Substitutions in a minibinder against a Halobacteriales cupin domain-containing protein

The starting design is a 69-residue minibinder that rests an opening loop and four helices against its target, a cupin domain-containing protein from Halobacteriales.

Target: MHTVSLAEQDSRMGPASTVYALTDALGASELALNYYELEPGESTSYGYHAHEDQEEIFYVESGELTFRTPDGEVTVGEHELVRFGPGEFQRSENTGDDTAVVLAMGAPQDPGGTVLRRECEACGGETRHGVELADDADEILARCEECSDITGRYE

Starting design: GFSLEVLDFSNPRDRRVQREFLRRVRNDPELLEFLRRFMRERGLDLFDVLSNPVVYNRFMREWAEHRRQ

Every effect on binding described here is computed rather than measured, as is every structure. Substitutions are made in the parent, the best binder so far, and carried forward only where stated. Target residues are marked as such; all others are the binder's.

1. Arg15 in helix 1 rests on target Tyr154, and Arg24 grazes target Met13. Might Arg15His with Arg24Lys make a weaker binder? Prediction: Yes, a weaker one. No reliable placement emerges, so contacts cannot explain why.

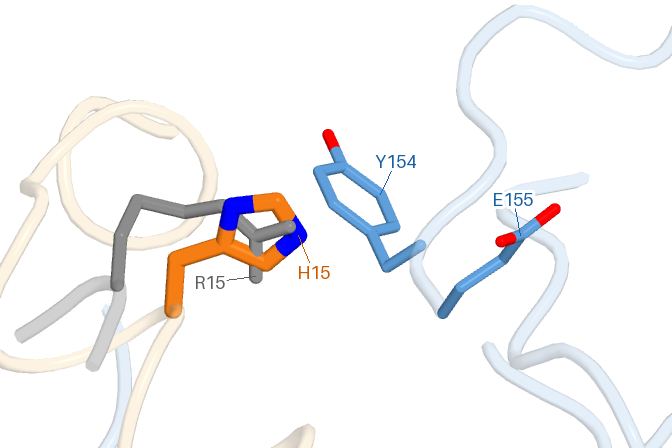
Arg15His beside target Tyr154 and Glu155, with the old side chain gray, the new one orange and target residues blue. Each close-up shows one of several predicted models, with close polar atoms joined by dashes; some don't hold up in repeat predictions, and the text doesn't count them.

2. Glu5 in the opening loop forms a salt bridge with target Arg118, and Arg36 in helix 2 hydrogen-bonds to the backbone of target Ala134 and Asp135. Are Glu5Asp and Arg36Lys likely to hurt the interaction? Prediction: No, it stays about the same. The binder shifts and both shorter side chains keep only glancing contact, suggesting that these polar links are dispensable.

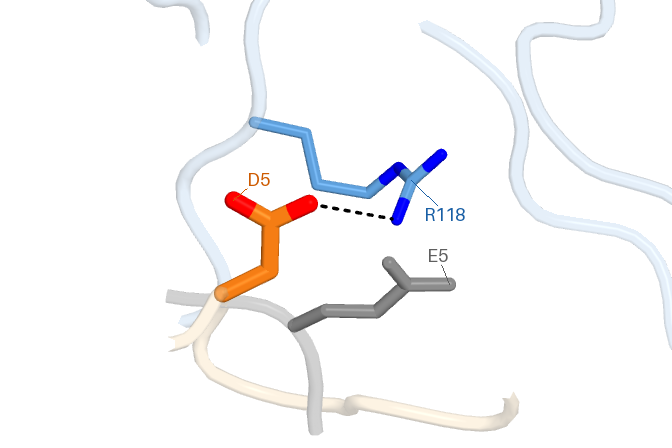
Glu5Asp beside target Arg118, with the parent overlaid on the new pose.

3. Leu4 lies against target Tyr48 and Glu126, next to Glu5's salt bridge. Do Leu4Trp and Glu5Leu improve complementarity? Prediction: No, binding is essentially unchanged. Trp4 finds no lasting partner and Leu5 only brushes target Tyr46, but new packing elsewhere, on target Gly113 and Pro111, may compensate.

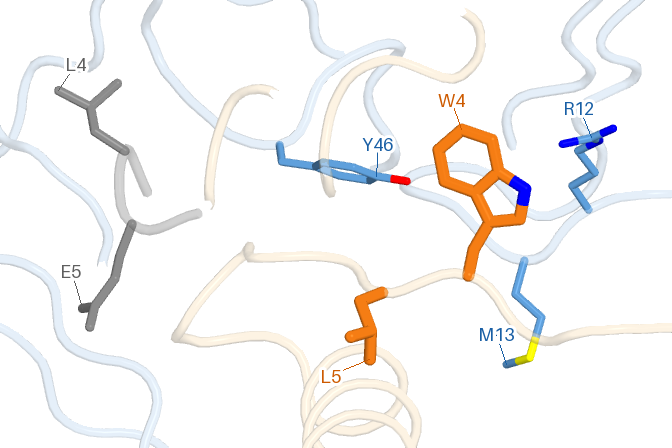
Leu4Trp and Glu5Leu with target Arg12, Met13 and Tyr46, the parent overlaid on the new pose.

4. Loop residue Asn11 grazes target Arg91, while Gln18 in helix 1 has no stable partner. What consequence do Asn11Lys and Gln18Ile have? Prediction: Binding becomes stronger, and this design becomes the parent. Lys11 bonds to the backbone of target Gly41 and pairs with target Glu93, despite the positive target Arg91 nearby. Ile18 settles against target Ile140, Tyr154 and Glu155. The polar links, the hydrophobic packing or both could be responsible.

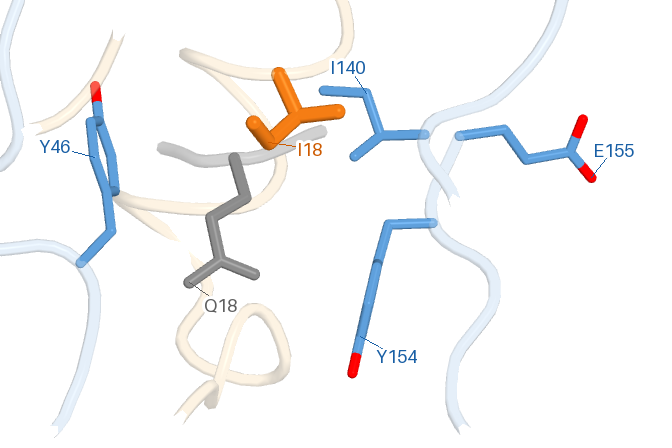
Gln18Ile with target Tyr46, Ile140, Tyr154 and Glu155.

5. Loop residue Phe9 touches target Tyr46 and Tyr154, and Phe47 in helix 3 nestles among target Tyr46, Gly47, His49, Thr114, Leu116 and Val131. Is the effect of Phe9Trp and Phe47Met on affinity positive, negative or null? Prediction: Negative. Trp9 trades target Tyr46 for Ile140, while Met47 retains only target Thr114 and Val131. A flexible chain probably fills this pocket less well than a ring, though Trp9 may contribute.

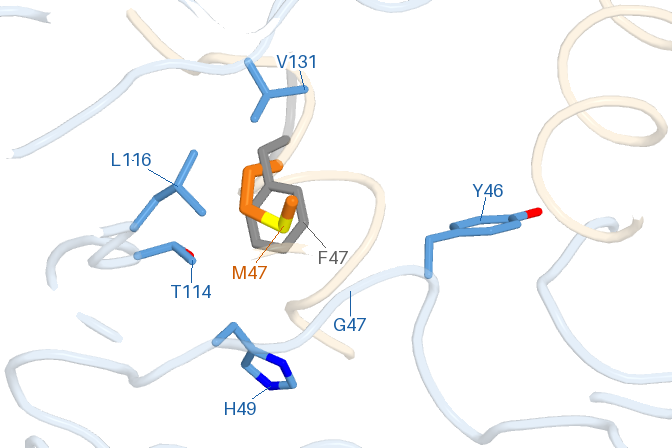
Phe47Met among target Tyr46, Gly47, His49, Thr114, Leu116 and Val131.

6. Asp48 in helix 3 hydrogen-bonds to both backbone and side chain of target Thr114, and Arg58 in helix 4 brushes target Asp110. Might Asp48Gln and Arg58Gln weaken the binder? Prediction: Yes, they weaken it. Gln48 still touches the threonine but keeps only the backbone bond, and Gln58 disengages. The binder shifts and loses packing on target Tyr46 and Arg118, a plausible source of the cost.

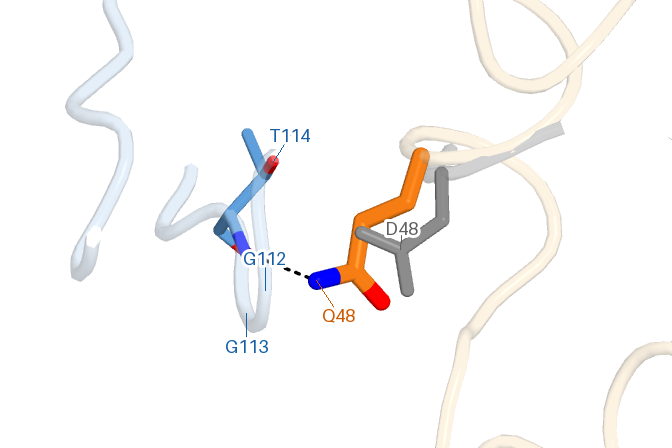
Asp48Gln beside target Gly112, Gly113 and Thr114.

7. Phe47 occupies its pocket, while Asn57 in helix 4 skims target Arg12, Ala21 and Asp24. Are Phe47Gly and Asn57Arg likely to hurt? Prediction: Yes, severely. The complex cannot be modelled reliably. Glycine presumably empties the pocket and loosens the helix, and arginine may repel target Arg12.

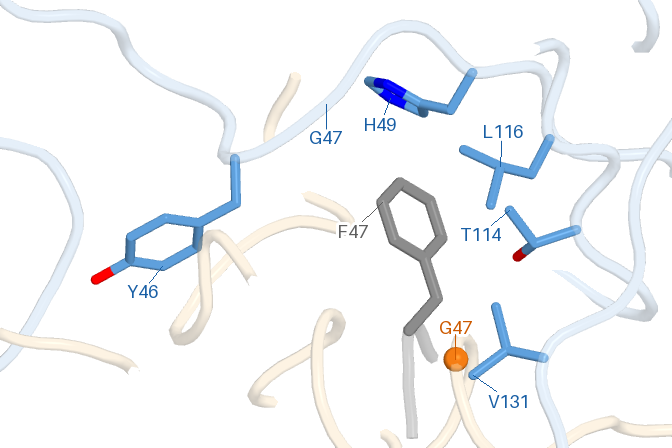
Phe47Gly among target Tyr46, Gly47, His49, Thr114, Leu116 and Val131.

8. Arg13 in helix 1 pairs with target Glu42 and bonds to the backbone of target Ala16; Tyr56 in helix 4 leans on target Arg12 and Met13. Do Arg13Lys and Tyr56Gln improve complementarity? Prediction: Yes, binding improves greatly, giving a new parent. Lys13 keeps the salt bridge, and Gln56 hydrogen-bonds to the backbone of target Met13. Asp8 gains a backbone bond with target Tyr46 and Leu7 reaches target Val131, suggesting that the whole binder seats better.

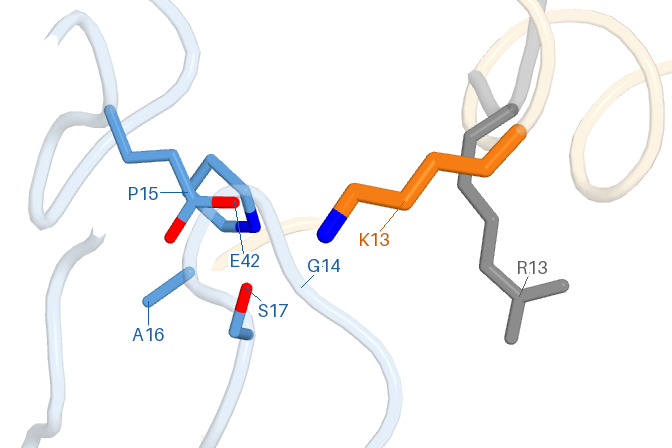
Arg13Lys near target Ala16 and Glu42, with the parent overlaid on the new pose.

9. Loop residue Ser3 has no lasting contact, and Leu22 in helix 1 meets target Asp138, Glu139 and Glu155. What follows from Ser3Asn and Leu22Val? Prediction: Binding becomes weaker. Asn3 stays free, and Val22 exchanges target Glu155 for Ile140. These contacts do not explain the loss, although valine generally suits helices less well than leucine.

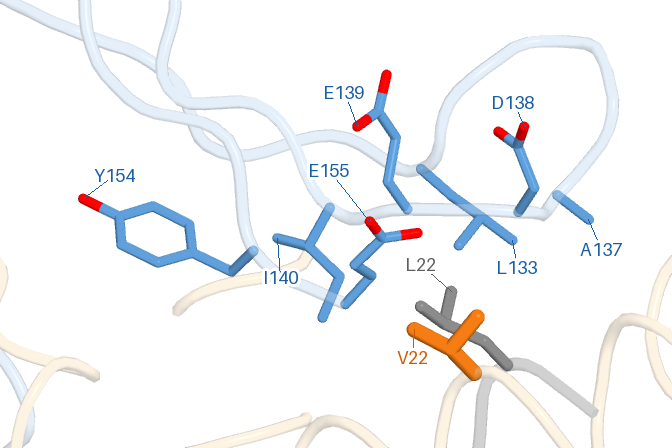
Leu22Val near target Asp138, Glu139, Ile140 and Glu155.

10. Loop residue Phe2 rests on target Arg68 and Glu93, and Lys13 pairs with target Glu42. Is the effect of Phe2Leu and Lys13Arg positive, negative or null? Prediction: Roughly null. Both keep their partners and add others, including target Thr66 and Glu73 for Leu2. Since restoring arginine costs nothing evident, design 8 may owe more to Gln56.

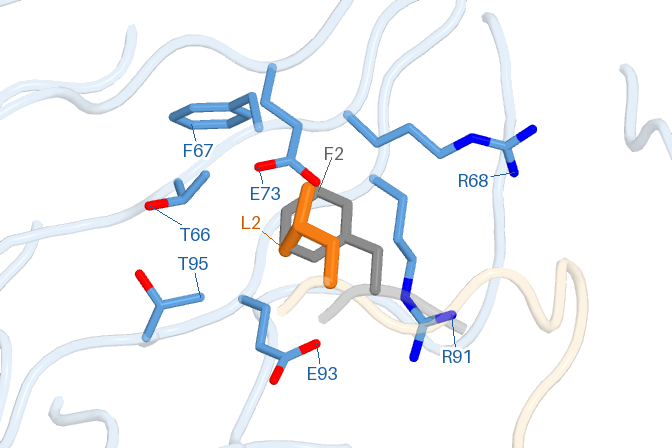
Phe2Leu near target Thr66, Arg68, Glu73 and Glu93.

11. Ile18 touches target Ile140, while Asp45, just before helix 3, lies on target Gly130 and Val131 and bonds to the latter's backbone. Might Ile18His and Asp45Glu make a weaker binder? Prediction: Yes, far weaker. His18 adds contacts with target Tyr154 and Glu155, but Glu45 loses its hydrogen bond, and Asp8 loses its bond to target Tyr46. The longer acid may fit poorly, or histidine may be too polar for its site.

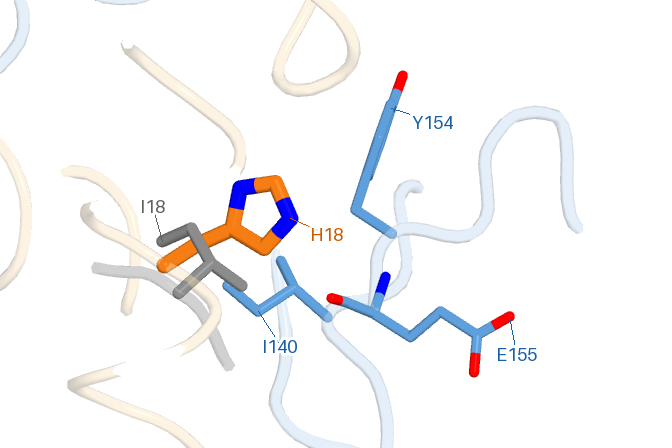
Ile18His beside target Ile140, Tyr154 and Glu155.

12. Phe2 meets target Arg68 and Glu93. Leu46 in helix 3 bonds backbone to backbone with target Val131 and sits among target Val131, Glu132, Leu133 and Ile140. Are Phe2Tyr and Leu46Ile likely to hurt? Prediction: No, the interaction stays much the same. Tyr2 disengages, and Ile46 loses the backbone bond but keeps its packing, which may be what matters here.

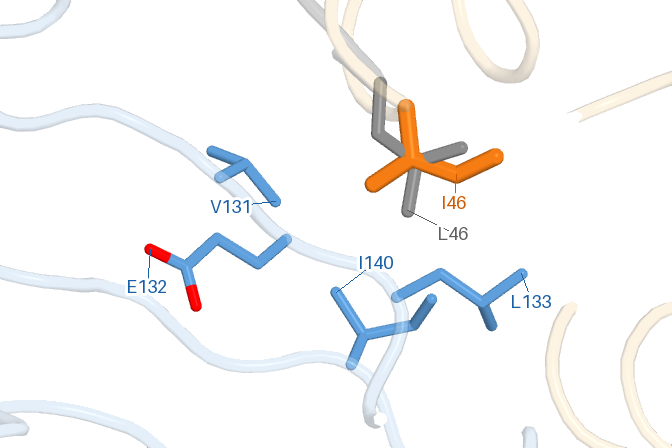
Leu46Ile among target Val131, Glu132, Leu133 and Ile140.

13. Lys11 now only grazes target Gly41 and Glu42, and Met60 in helix 4 touches target Arg12. Do Lys11Gln and Met60Gln improve complementarity? Prediction: No, binding is about unchanged. Neither glutamine holds a contact, so the old side chains probably contribute little in this parent.

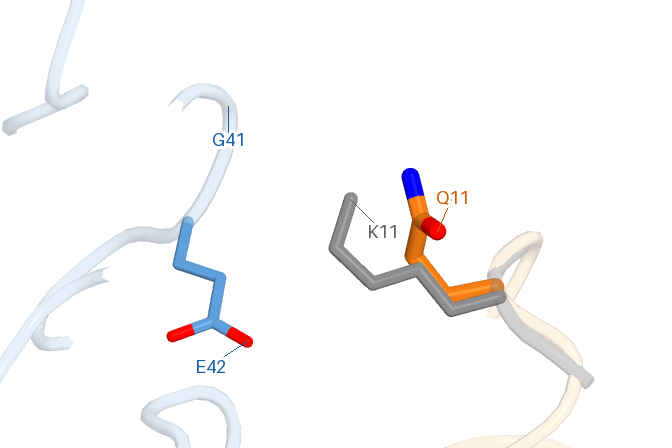
Lys11Gln beside target Gly41 and Glu42.

14. Asp48 hydrogen-bonds to target Thr114, and Asn57 to target Arg12. What consequence do Asp48Tyr and Asn57His have? Prediction: Binding becomes much weaker. Tyr48 reaches target Pro111 and Gly112, and His57 bonds to target Arg12 and Asp24. However, Asp8 and Asp14 lose links to target Tyr46, suggesting that the bulkier rings gain local contacts at the expense of the wider fit.

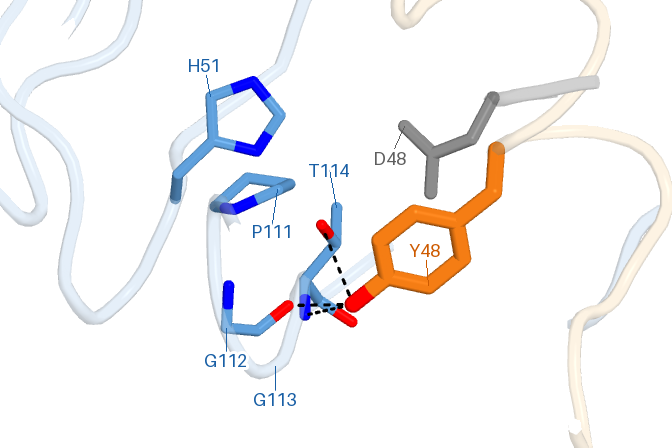
Asp48Tyr near target Pro111, Gly112 and Thr114.

15. Leu4 now rests on target Arg68, and Leu46 lies by target Val131 and Leu133. Is the effect of Leu4Phe and Leu46Ile positive, negative or null? Prediction: Essentially null. Both keep their packing partners, though Ile46 again lacks the backbone bond. Similar hydrophobic side chains seem interchangeable here.

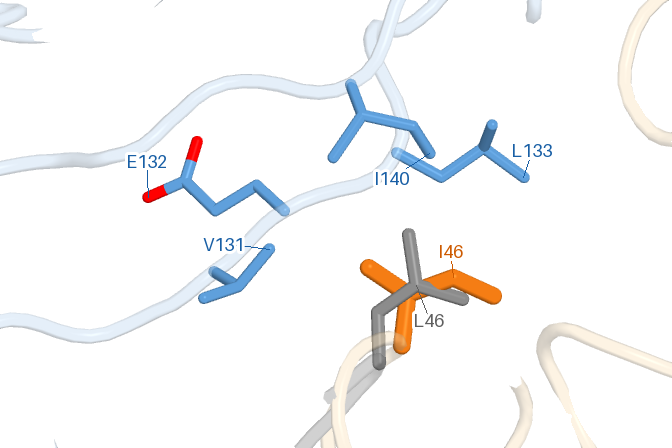
Leu46Ile with target Val131, Glu132, Leu133 and Ile140.

16. Lys13 pairs with target Glu42, and Phe47 fills its pocket. Might Lys13Glu and Phe47Leu weaken the binder? Prediction: Yes, greatly. Glu13 loses the salt bridge, and Leu47 no longer reaches target Tyr46, Gly47 or His49. The binder shifts, and Asp8's backbone bond breaks. Charge repulsion and an underfilled pocket are both plausible causes.

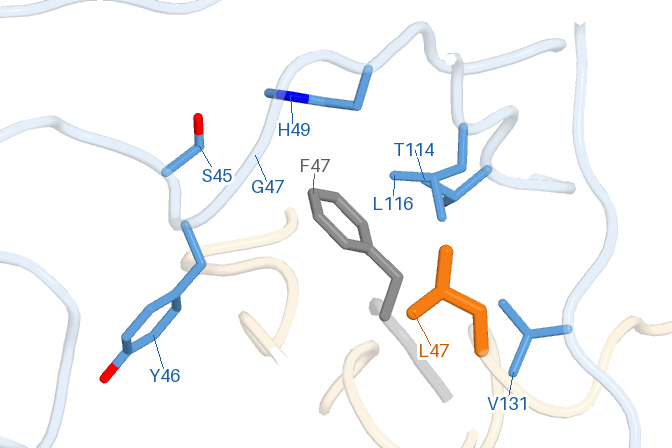
Phe47Leu among target Tyr46, Gly47, His49, Thr114, Leu116 and Val131.

17. Asn57 and Met60 both contact target Arg12. Are Asn57Asp and Met60Glu likely to hurt? Prediction: No, they should help, and this design becomes the parent. Asp57 forms a salt bridge with that arginine and Glu60 lies against it, while Glu5 gains a backbone bond with target Tyr48. Attraction to the arginine apparently outweighs repulsion from nearby target Asp24, though neither acid is tested alone.

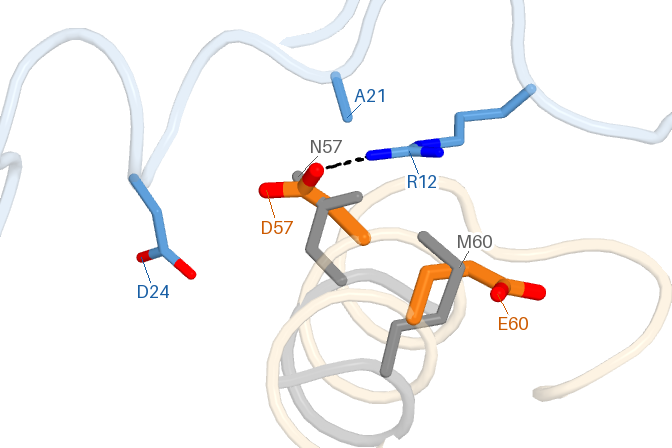
Asn57Asp and Met60Glu with target Arg12, Ala21 and Asp24.

18. Loop residue Leu7 touches target Val131 and Tyr154, and Leu46 sits among target Val131, Glu132, Leu133 and Ile140. Do Leu7Arg and Leu46Asn improve complementarity? Prediction: No, binding worsens sharply. Arg7 finds no steady partner, and Glu5 loses its links to target Tyr48 and Arg118. Asn46 keeps its neighbors and adds a bond to the backbone of target Leu133, but polar groups probably suit this hydrophobic patch poorly.

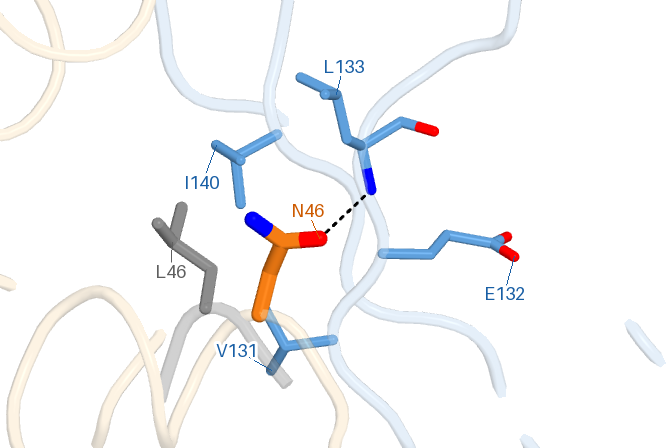
Leu46Asn among target Val131, Glu132, Leu133 and Ile140.

Design 17 is the best overall, with a confidently modelled interface and far better predicted binding than the start. It carries Asn11Lys, Arg13Lys, Gln18Ile, Tyr56Gln, Asn57Asp and Met60Glu.

Final design: GFSLEVLDFSKPKDRRVIREFLRRVRNDPELLEFLRRFMRERGLDLFDVLSNPVVQDRFEREWAEHRRQ

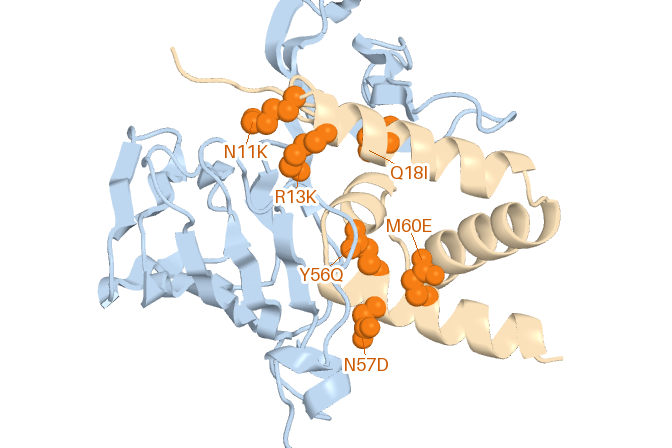
The final complex, with the target pale blue, the binder pale orange and the substituted side chains as orange spheres.

What does this target want from a binder? The predictions favor a hydrophobic center: phenylalanine at 47 between target His49, Leu116 and Val131, leucine or isoleucine at 46, and aliphatic support from Leu7, Ile18 and Leu22. Around it they favor short aspartates at 45 and 48, lysine or arginine at 13 facing target Glu42, glutamine at 56 for the backbone of target Met13, and acids at 57 and 60 beside target Arg12. Positions 2, 4, 5 and 11 appear tolerant.

Because the substitutions come in pairs, individual preferences remain inferences. The predictions discourage losing the ring at 47, polar residues at 7 and 46, an acid at 13, and extra bulk at 45, 48 or 57. They also disfavor designs that give up the backbone bond between Asp8 and target Tyr46, even when new contacts appear elsewhere.